Biochemist: A lysine on one strand of our target, an exosome protein from Thermoprotei, lies where the CDR2 and CDR3 loops of a nanobody meet.

The target sequence is: MIRIHELEITTHCHATEDCSKVLKAIFNIVPPSLRDRIEVHKQLLHGYYGNEIVVYTVKVKDQADEILSYLASKLSDSEKAILSATLDLRYDHRTNKLYLRINKQEAFKDNIILYDSDDIVKITLSFKHSRGIKRVREYLREKGLIK

The starting nanobody is: QVQLVESGGGLVQAGGSLRLSCAASGRTSSIGEMGWFRQAPGKEREIVGAITLKYNVIYYADSVRGRVTISRDYAQNTVYLQMNSLKPEDTAVYYCAADKNSRLTQSVTASDYAYWGQGTQVTVSS

Structure prediction before any mutation:
């Protein structure tokens, strides 16, 4: 049976940003009941011009379904329609991973809006037993992420 | 004001694992960050990893990344250091440290921390 093995949330905090606001964007993606217990791993990178970039990563296994259900409750019908129409561009059948790119500024404002730019929060869903995009689409429909 | 007590050190063979614990007491509501440091003989005290308590932001030094995990007892101000795949060069006195600040963006050094435990010896034999 198809299931989520791991859910990963990744975003960057650039030198000119307030990282507490970037962290808020991450926490808004997670149900309130999990926010005080999720672990955010930071890694320091140096950008092209020597500026520091912080990468925040959250990985969740056992409670990935709870986060997915929360996302389904936060997505508008129009966002669900966009996700449904573009699912084949977001799913990598070779790795069985689905990538959602969320507007980082809107996530800080507690809105989940798909976004095709670099200033994003990336959500990666790693599947087990997906057996191709058709099964993934059925699974997402059952969970309420798409119509 | 804040007292830190480490436990869990000991002798282990290379490739083995240990779990260190650090219990904080006193004015624990003022703690913003806790960290693990280590000091080998003749060397300076170096960061192993740290966690901000308000944000649960975790940092690991490159020398131990992938081999250690910091976790906490959610109901208490206790942090743990799980160390796996231990190497002889991991032999050191391990210290728990705490500070009132929360460092979201930068590396940390021993001079950044105000409170320290007594240390616990970890010895990794070949």
């Amino acid at each position: 049976m198809i299931r989520i093995h791991e859910l990963e949330i990744t975003t960057h905090c650039h030198a000119t940003e307030d990282c507490s606001k970037v962290l808020k964007a991450i926490f808004n993606i997670v149900p309130p009941s999990l926010r005080d217990r999720i672990e955010v791993h930071k890694q320091l990178l140096h950008g092209y011009y020597g500026n520091e970039i912080v990468v925040y990563t959250v990985k969740v296994k056992d409670q990935a379904d709870e986060i997915l259900s929360y996302l389904a409750s936060k997505l508008s019908d129009s966002e669900k329609a966009i996700l449904s129409a573009t699912l084949d561009l977001r799913y990598d059948h070779r790795t069985n991973k689905l990538y959602l790119r969320i507007n980082k500024q809107e996530a800080f404002k507690d809105n989940i809006i798909l976004y095709d730019s670099d200033d994003i929060v990336k959500i990666t869903l790693s599947f087990k037993h997906s057996r191709g995009i058709k099964r993934v689409r059925e699974y997402l429909r059952e969970k309420g992420l798409i119509k | 004001q804040v007292q830190l007590v480490e436990s869990g050190g000991g002798l282990v063979q290379a490739g083995g694992s240990l779990r260190l614990s650090c219990a904080a007491s006193g004015r624990t509501s003022s703690i913003g960050e806790m960290g693990w440091f280590r000091q080998a003989p003749g060397k300076e005290r170096e960061i192993v990893g740290a966690i901000t308590l308000k944000y649960n932001v975790i940092y690991y030094a490159d020398s131990v990344r992938g081999r250690v995990t910091i976790s906490r007892d959610y109901a208490q101000n206790t942090v743990y250091l799980q160390m796996n795949s231990l190497k002889p060069e991991d032999t050191a006195v391990y210290y728990c440290a705490a500070d009132k600040n929360s460092r979201l963006t930068q590396s940390v050094t021993a001079s950044d921390y105000a409170y320290w435990g007594q240390g616990t010896q970890v010895t990794v034999s070949s």

How do they fit together?

Structural biologist: Every structure and effect here is a prediction, with no binding measurements behind it. Numbering each chain sequentially, without an antibody scheme, that lysine is target Lys42. CDR2 pairs backbone to backbone with target Val40 and Lys42, while CDR3 reaches the target helix bearing Cys19, Ser20 and Leu23. Each design modifies the best so far, the incumbent.

Biochemist: Take V57I in CDR2. Binder Val57 rests against target Leu23, Val40, Lys42 and Tyr56. What happens?

Structural biologist: The change is predicted to be neutral, so it is not kept. Isoleucine retains Leu23 and Lys42 but loses Val40 and Tyr56. Binder Tyr55 and Asn56 also give up contacts, while binder Arg65 reaches target Gln43. The extra carbon seems to rearrange the packing without improving it.

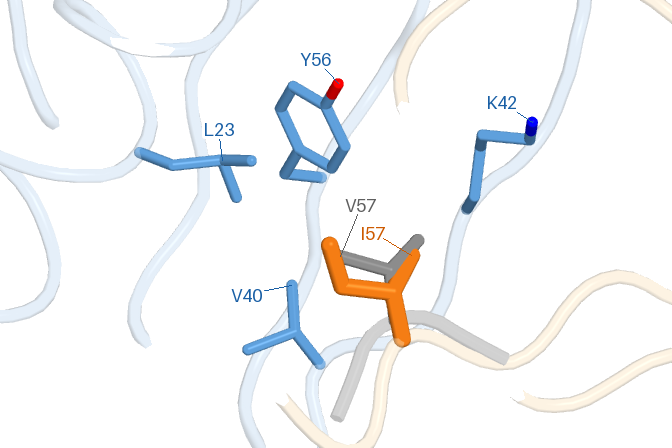
V57I beside target Leu23, Val40, Lys42 and Tyr56, with the old side chain gray, the new one orange and target residues blue. Each close-up shows one of several predicted models, with close polar atoms joined by dashes; the discussion ignores those that don't recur across predictions.

Biochemist: And Y59H? Binder Tyr59, also in CDR2, lies against target Lys42.

Structural biologist: The modelled interaction is about the same, and tyrosine stays. Histidine still meets Lys42, and binder Thr105 picks up target Val54. A smaller ring apparently covers the lysine adequately.

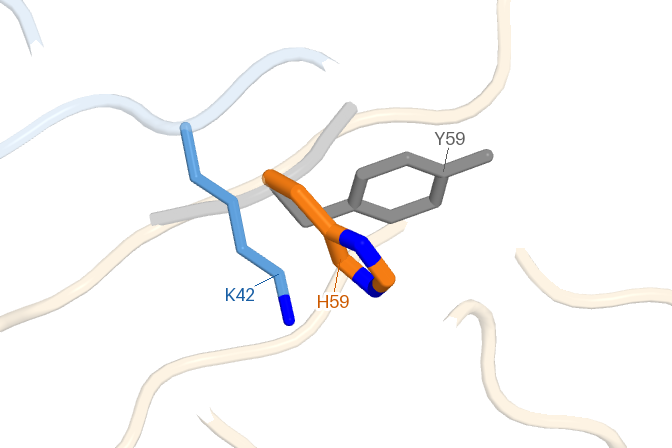
Y59H next to target Lys42.

Biochemist: The side chain of binder Asn56 hydrogen-bonds to the backbone of the target loop at Asp36 and Ile38. What does N56F do?

Structural biologist: It is predicted to leave binding much as it is, so asparagine remains. Phenylalanine cannot make those bonds, but it leans on Asp36 and preserves the backbone pairing with target Val40. The new packing may offset the lost polar contacts.

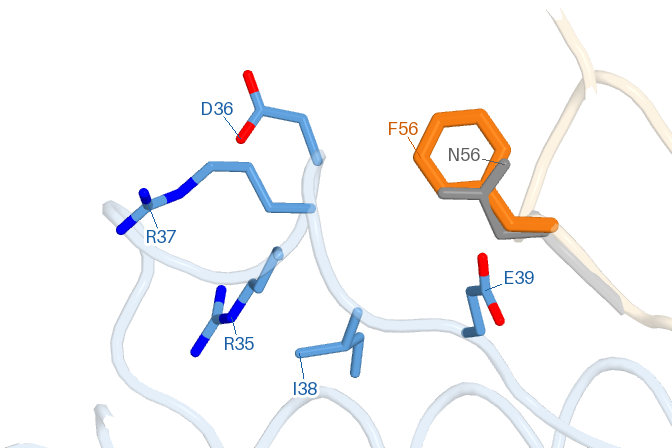
N56F by the target stretch from Arg35 to Glu39.

Biochemist: N56D+L104A alters that asparagine along with CDR3's Leu104, which sits on target Cys19, Ser20 and Leu23 and bonds through its backbone to target Tyr56. How does it fare?

Structural biologist: It is predicted to impair binding severely and is discarded. No reliable binding arrangement emerges, so I cannot describe new contacts. Alanine would remove much of the hydrophobic cover on the helix, and aspartate would bring negative charge near target Asp36 and Glu39. Either change, or both, could be responsible.

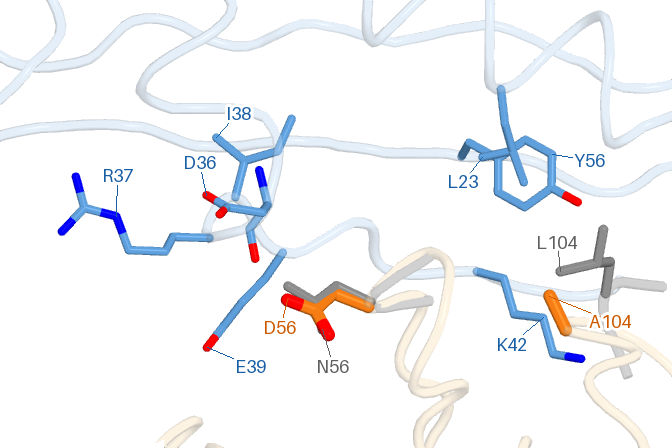
N56D+L104A laid onto the earlier design's pose, with target Leu23, Asp36 to Glu39, Lys42 and Tyr56.

Biochemist: What about S107I? Binder Ser107 in CDR3 only grazes target Leu44.

Structural biologist: That is predicted to be neutral, leaving the starting design as the incumbent. Isoleucine settles against Leu44, and binder Thr105 gains target Val54. The contacts do not explain why this added hydrophobic packing brings no benefit.

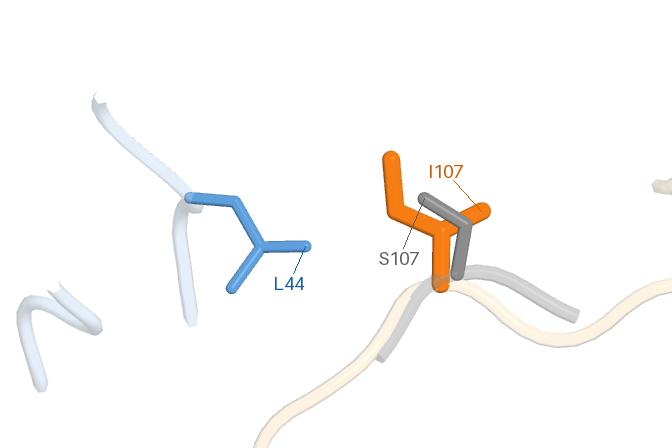
S107I alongside target Leu44.

Biochemist: Binder Ile58 in CDR2 pairs with the backbone of target Val40 and Lys42, and its side chain lies across target Glu39 and His41. What comes of I58L?

Structural biologist: It is predicted to strengthen binding, and this design becomes the incumbent. Leucine has the same partners, so the contacts alone give no reason. Perhaps moving the branch point away from the backbone lets the side chain fit more comfortably over the strand.

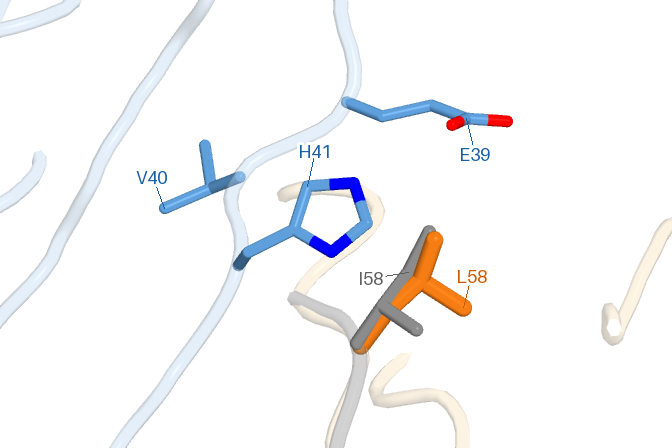
I58L with target Glu39, Val40 and His41.

Biochemist: In this incumbent, CDR2's Tyr55 touches Leu23 and Phe27 on the target helix. What is the effect of Y55E?

Structural biologist: The modelled interaction is essentially unchanged, and tyrosine is retained. Glutamate only brushes target Phe27 and Val40, and binder Leu104 loses target Cys19. That suggests the aromatic contact at position 55 contributes little.

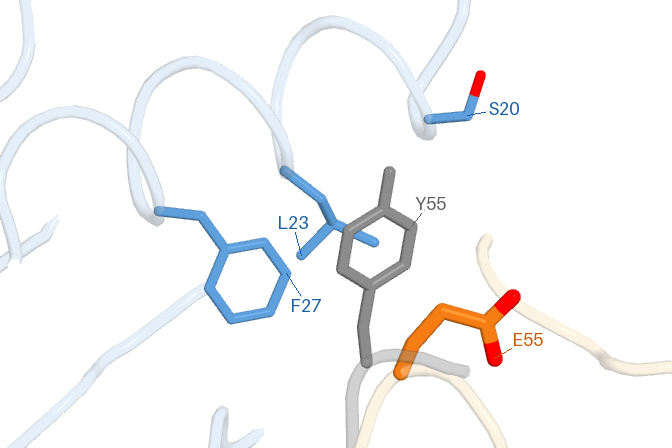
Y55E near target Ser20, Leu23 and Phe27.

Biochemist: And L58V, where the binder's leucine covers target Glu39 and His41?

Structural biologist: The modelled interaction gets weaker, so leucine stays. Valine keeps the backbone pairing and His41 but no longer touches Glu39. Binder Tyr60 gains His41, while binder Tyr55 loses target Phe27. Valine is probably too short to span this part of the strand.

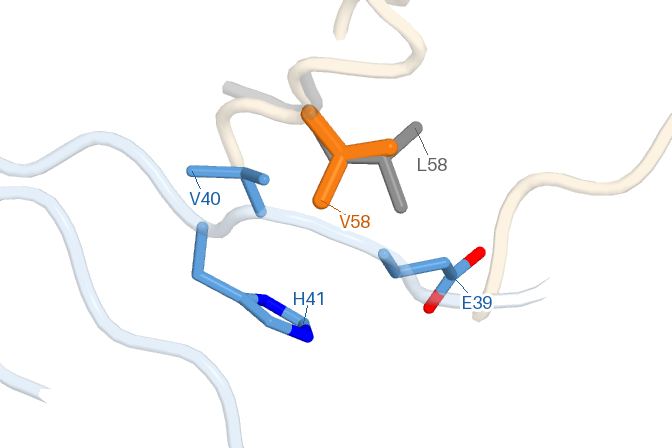
L58V opposite target Glu39, Val40 and His41.

Biochemist: Binder Thr105 in CDR3 contacts target Cys19. How does T105I turn out?

Structural biologist: It is predicted to be deleterious and is dropped. Isoleucine keeps Cys19 and adds target Val54, so more contact does not mean a better design. A bulkier, wholly nonpolar side chain may hinder the loop from settling against the target.

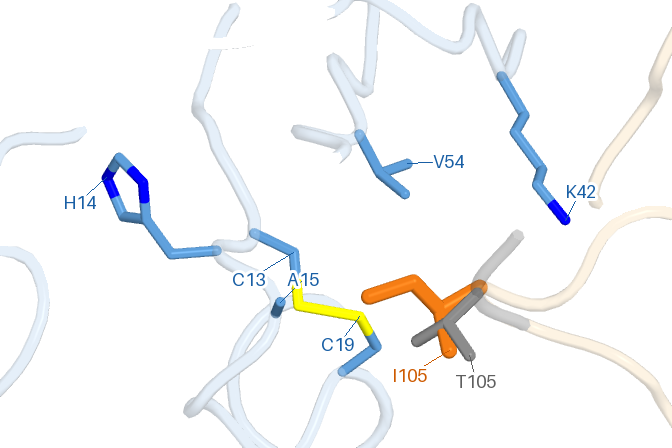
T105I among target residues including Cys19, Lys42 and Val54.

Biochemist: What about L58D, replacing the binder leucine over target Glu39 and His41 with aspartate?

Structural biologist: It is predicted to weaken binding greatly, and the incumbent stands. The nanobody cannot be placed with any certainty, so its contacts are unknown. A short, negatively charged side chain would plausibly both lose packing and repel Glu39, right beside the paired backbones.

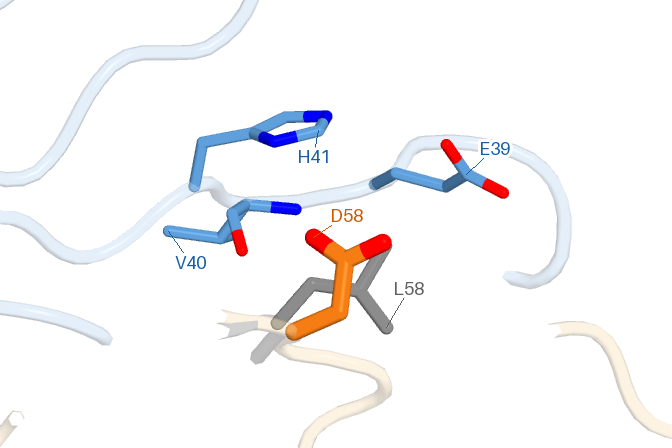
L58D laid onto the earlier design's pose, with target Glu39, Val40 and His41.

Biochemist: Y59W+Q106H involves both loops. Binder Tyr59 now touches target Lys42 and Leu44, and the backbone of binder Gln106 hydrogen-bonds to Lys42. What follows?

Structural biologist: The pair is predicted to impair binding, and neither change is kept. Tryptophan holds Lys42 but loses Leu44, while histidine preserves the backbone bond. The rings may fit poorly around the lysine, though their effects cannot be separated.

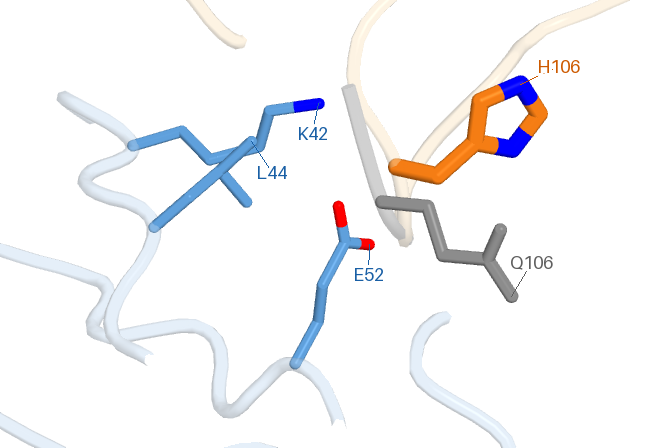
The Q106H change with target Lys42, Leu44 and Glu52.

Biochemist: How do V57I+T105I behave together? Binder Val57 meets target Leu23, Val40, Lys42 and Tyr56, and binder Thr105 meets target Cys19.

Structural biologist: The modelled interaction gets weaker, so the incumbent remains. Ile57 keeps only Leu23 and Val40, while Ile105 touches Cys19 and bonds through its backbone to Lys42. Binder Tyr55 loses Leu23, and binder Leu104 loses Cys19. T105I is the likelier cause, since alone it is predicted to be deleterious, whereas V57I looks neutral in the starting design.

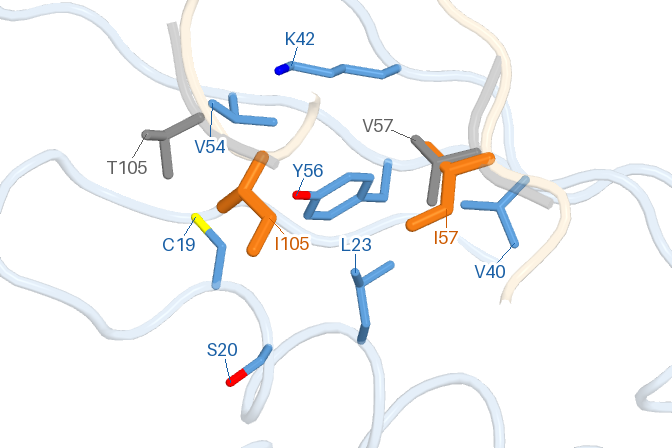
V57I+T105I amid target Cys19, Ser20, Leu23, Val40, Lys42, Val54 and Tyr56.

Biochemist: Consider Q106G+V108Y in CDR3. Binder Gln106 has its backbone bond to target Lys42, and binder Val108 makes no consistent contact.

Structural biologist: This design is predicted to improve binding and becomes the incumbent, with I58L carried along. The backbone of Gly106 bonds to target Lys42 and Glu52, and Tyr108 hydrogen-bonds to Lys42. Binder Thr105 gains a backbone bond to that lysine and touches target Val54, while binder Tyr55 loses target Phe27. Glycine's flexibility may let the loop close around the lysine while tyrosine supplies reach, but neither change can be credited alone.

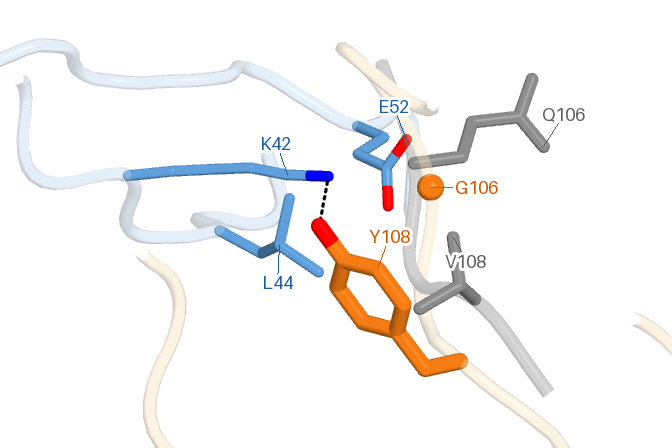
Q106G+V108Y with target Lys42, Leu44 and Glu52.

Biochemist: Binder Leu58 still lies over target Glu39 and His41. What does L58H do?

Structural biologist: It is predicted to be neutral, and leucine is retained. Histidine keeps Glu39 and the backbone pairing but loses His41. Binder Tyr55 regains target Phe27, and binder Thr105 leaves target Cys19 and Val54. Taken with valine and aspartate, this suggests that reaching Glu39 without a negative charge matters more than being strictly hydrophobic.

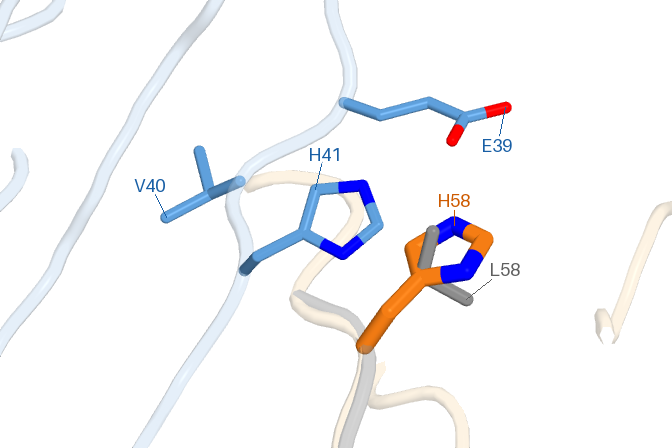
L58H facing target Glu39, Val40 and His41.

Biochemist: And T105S? In the incumbent, binder Thr105 rests on target Cys19 and Val54, with its backbone bonded to target Lys42.

Structural biologist: The change is predicted to be beneficial and is carried forward. Serine only skims target Cys19, Lys42, Val54 and Tyr56, but binder Tyr108 now lies against Lys42. Less bulk may let the neighboring residues sit better, which would also fit the predicted penalty for isoleucine here.

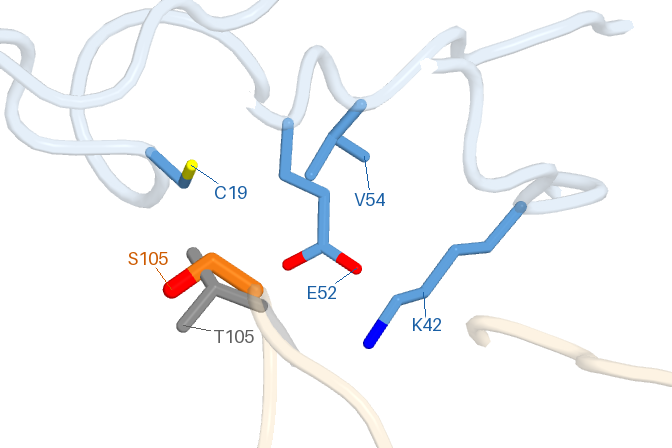
T105S near target Cys19, Lys42, Glu52 and Val54.

Biochemist: What about G106S, where the binder's glycine bonds through its backbone to target Lys42?

Structural biologist: The modelled interaction holds about level, so glycine stays. Serine keeps that bond, binder Arg103 gains a backbone bond to Lys42, and binder Ser105 settles on target Cys19. Glycine's special flexibility therefore seems dispensable, at least when the replacement is small.

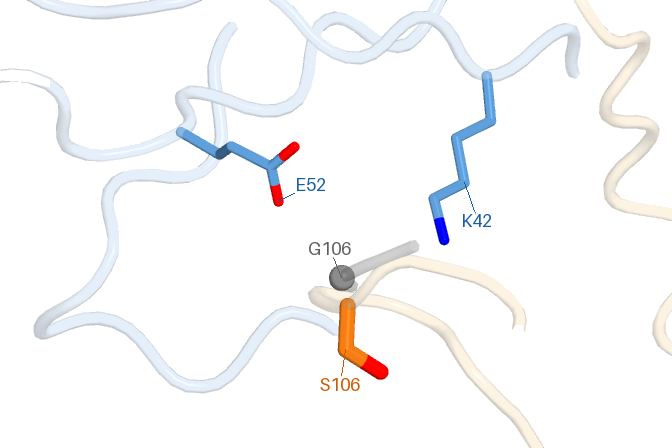
G106S beside target Lys42 and Glu52.

Biochemist: Which design is best overall?

Structural biologist: The one carrying I58L+T105S+Q106G+V108Y. It is predicted to improve binding greatly over the start, and its interface is modelled with confidence.

Its sequence is: QVQLVESGGGLVQAGGSLRLSCAASGRTSSIGEMGWFRQAPGKEREIVGAITLKYNVLYYADSVRGRVTISRDYAQNTVYLQMNSLKPEDTAVYYCAADKNSRLSGSYTASDYAYWGQGTQVTVSS

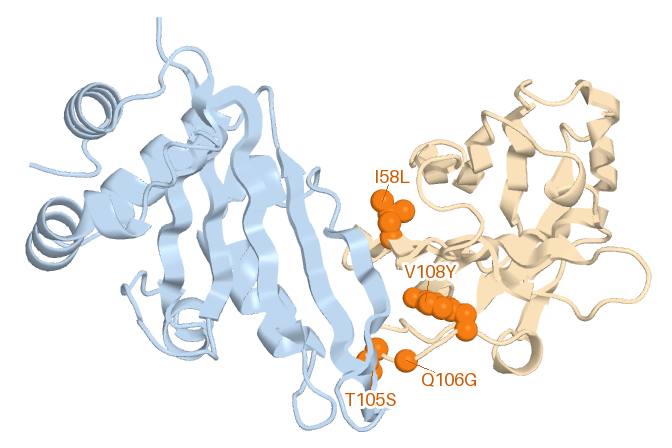
The whole final complex, with the target pale blue, the binder pale orange and the side chains that differ from the start as orange spheres.

Biochemist: So what does this target want from a binder?

Structural biologist: The predictions favor a CDR2 that pairs with the target backbone at Val40 and Lys42, with leucine at binder position 58 lying over target Glu39 and His41. Histidine serves about as well there. Binder Val57 and Leu104 provide hydrophobic cover around target Leu23, although the contribution of Leu104 is never isolated.

Around target Lys42, they favor binder Tyr59 and a CDR3 with serine at 105, glycine or serine at 106 offering a backbone hydrogen bond, and tyrosine at 108 both bonding to the lysine and resting against it. Binder positions 55 and 107 appear more permissive, and 56 accepts phenylalanine.

They disfavor valine and especially aspartate at binder position 58, the bulk of isoleucine at 105, and the combinations Y59W+Q106H and, much more strongly, N56D+L104A.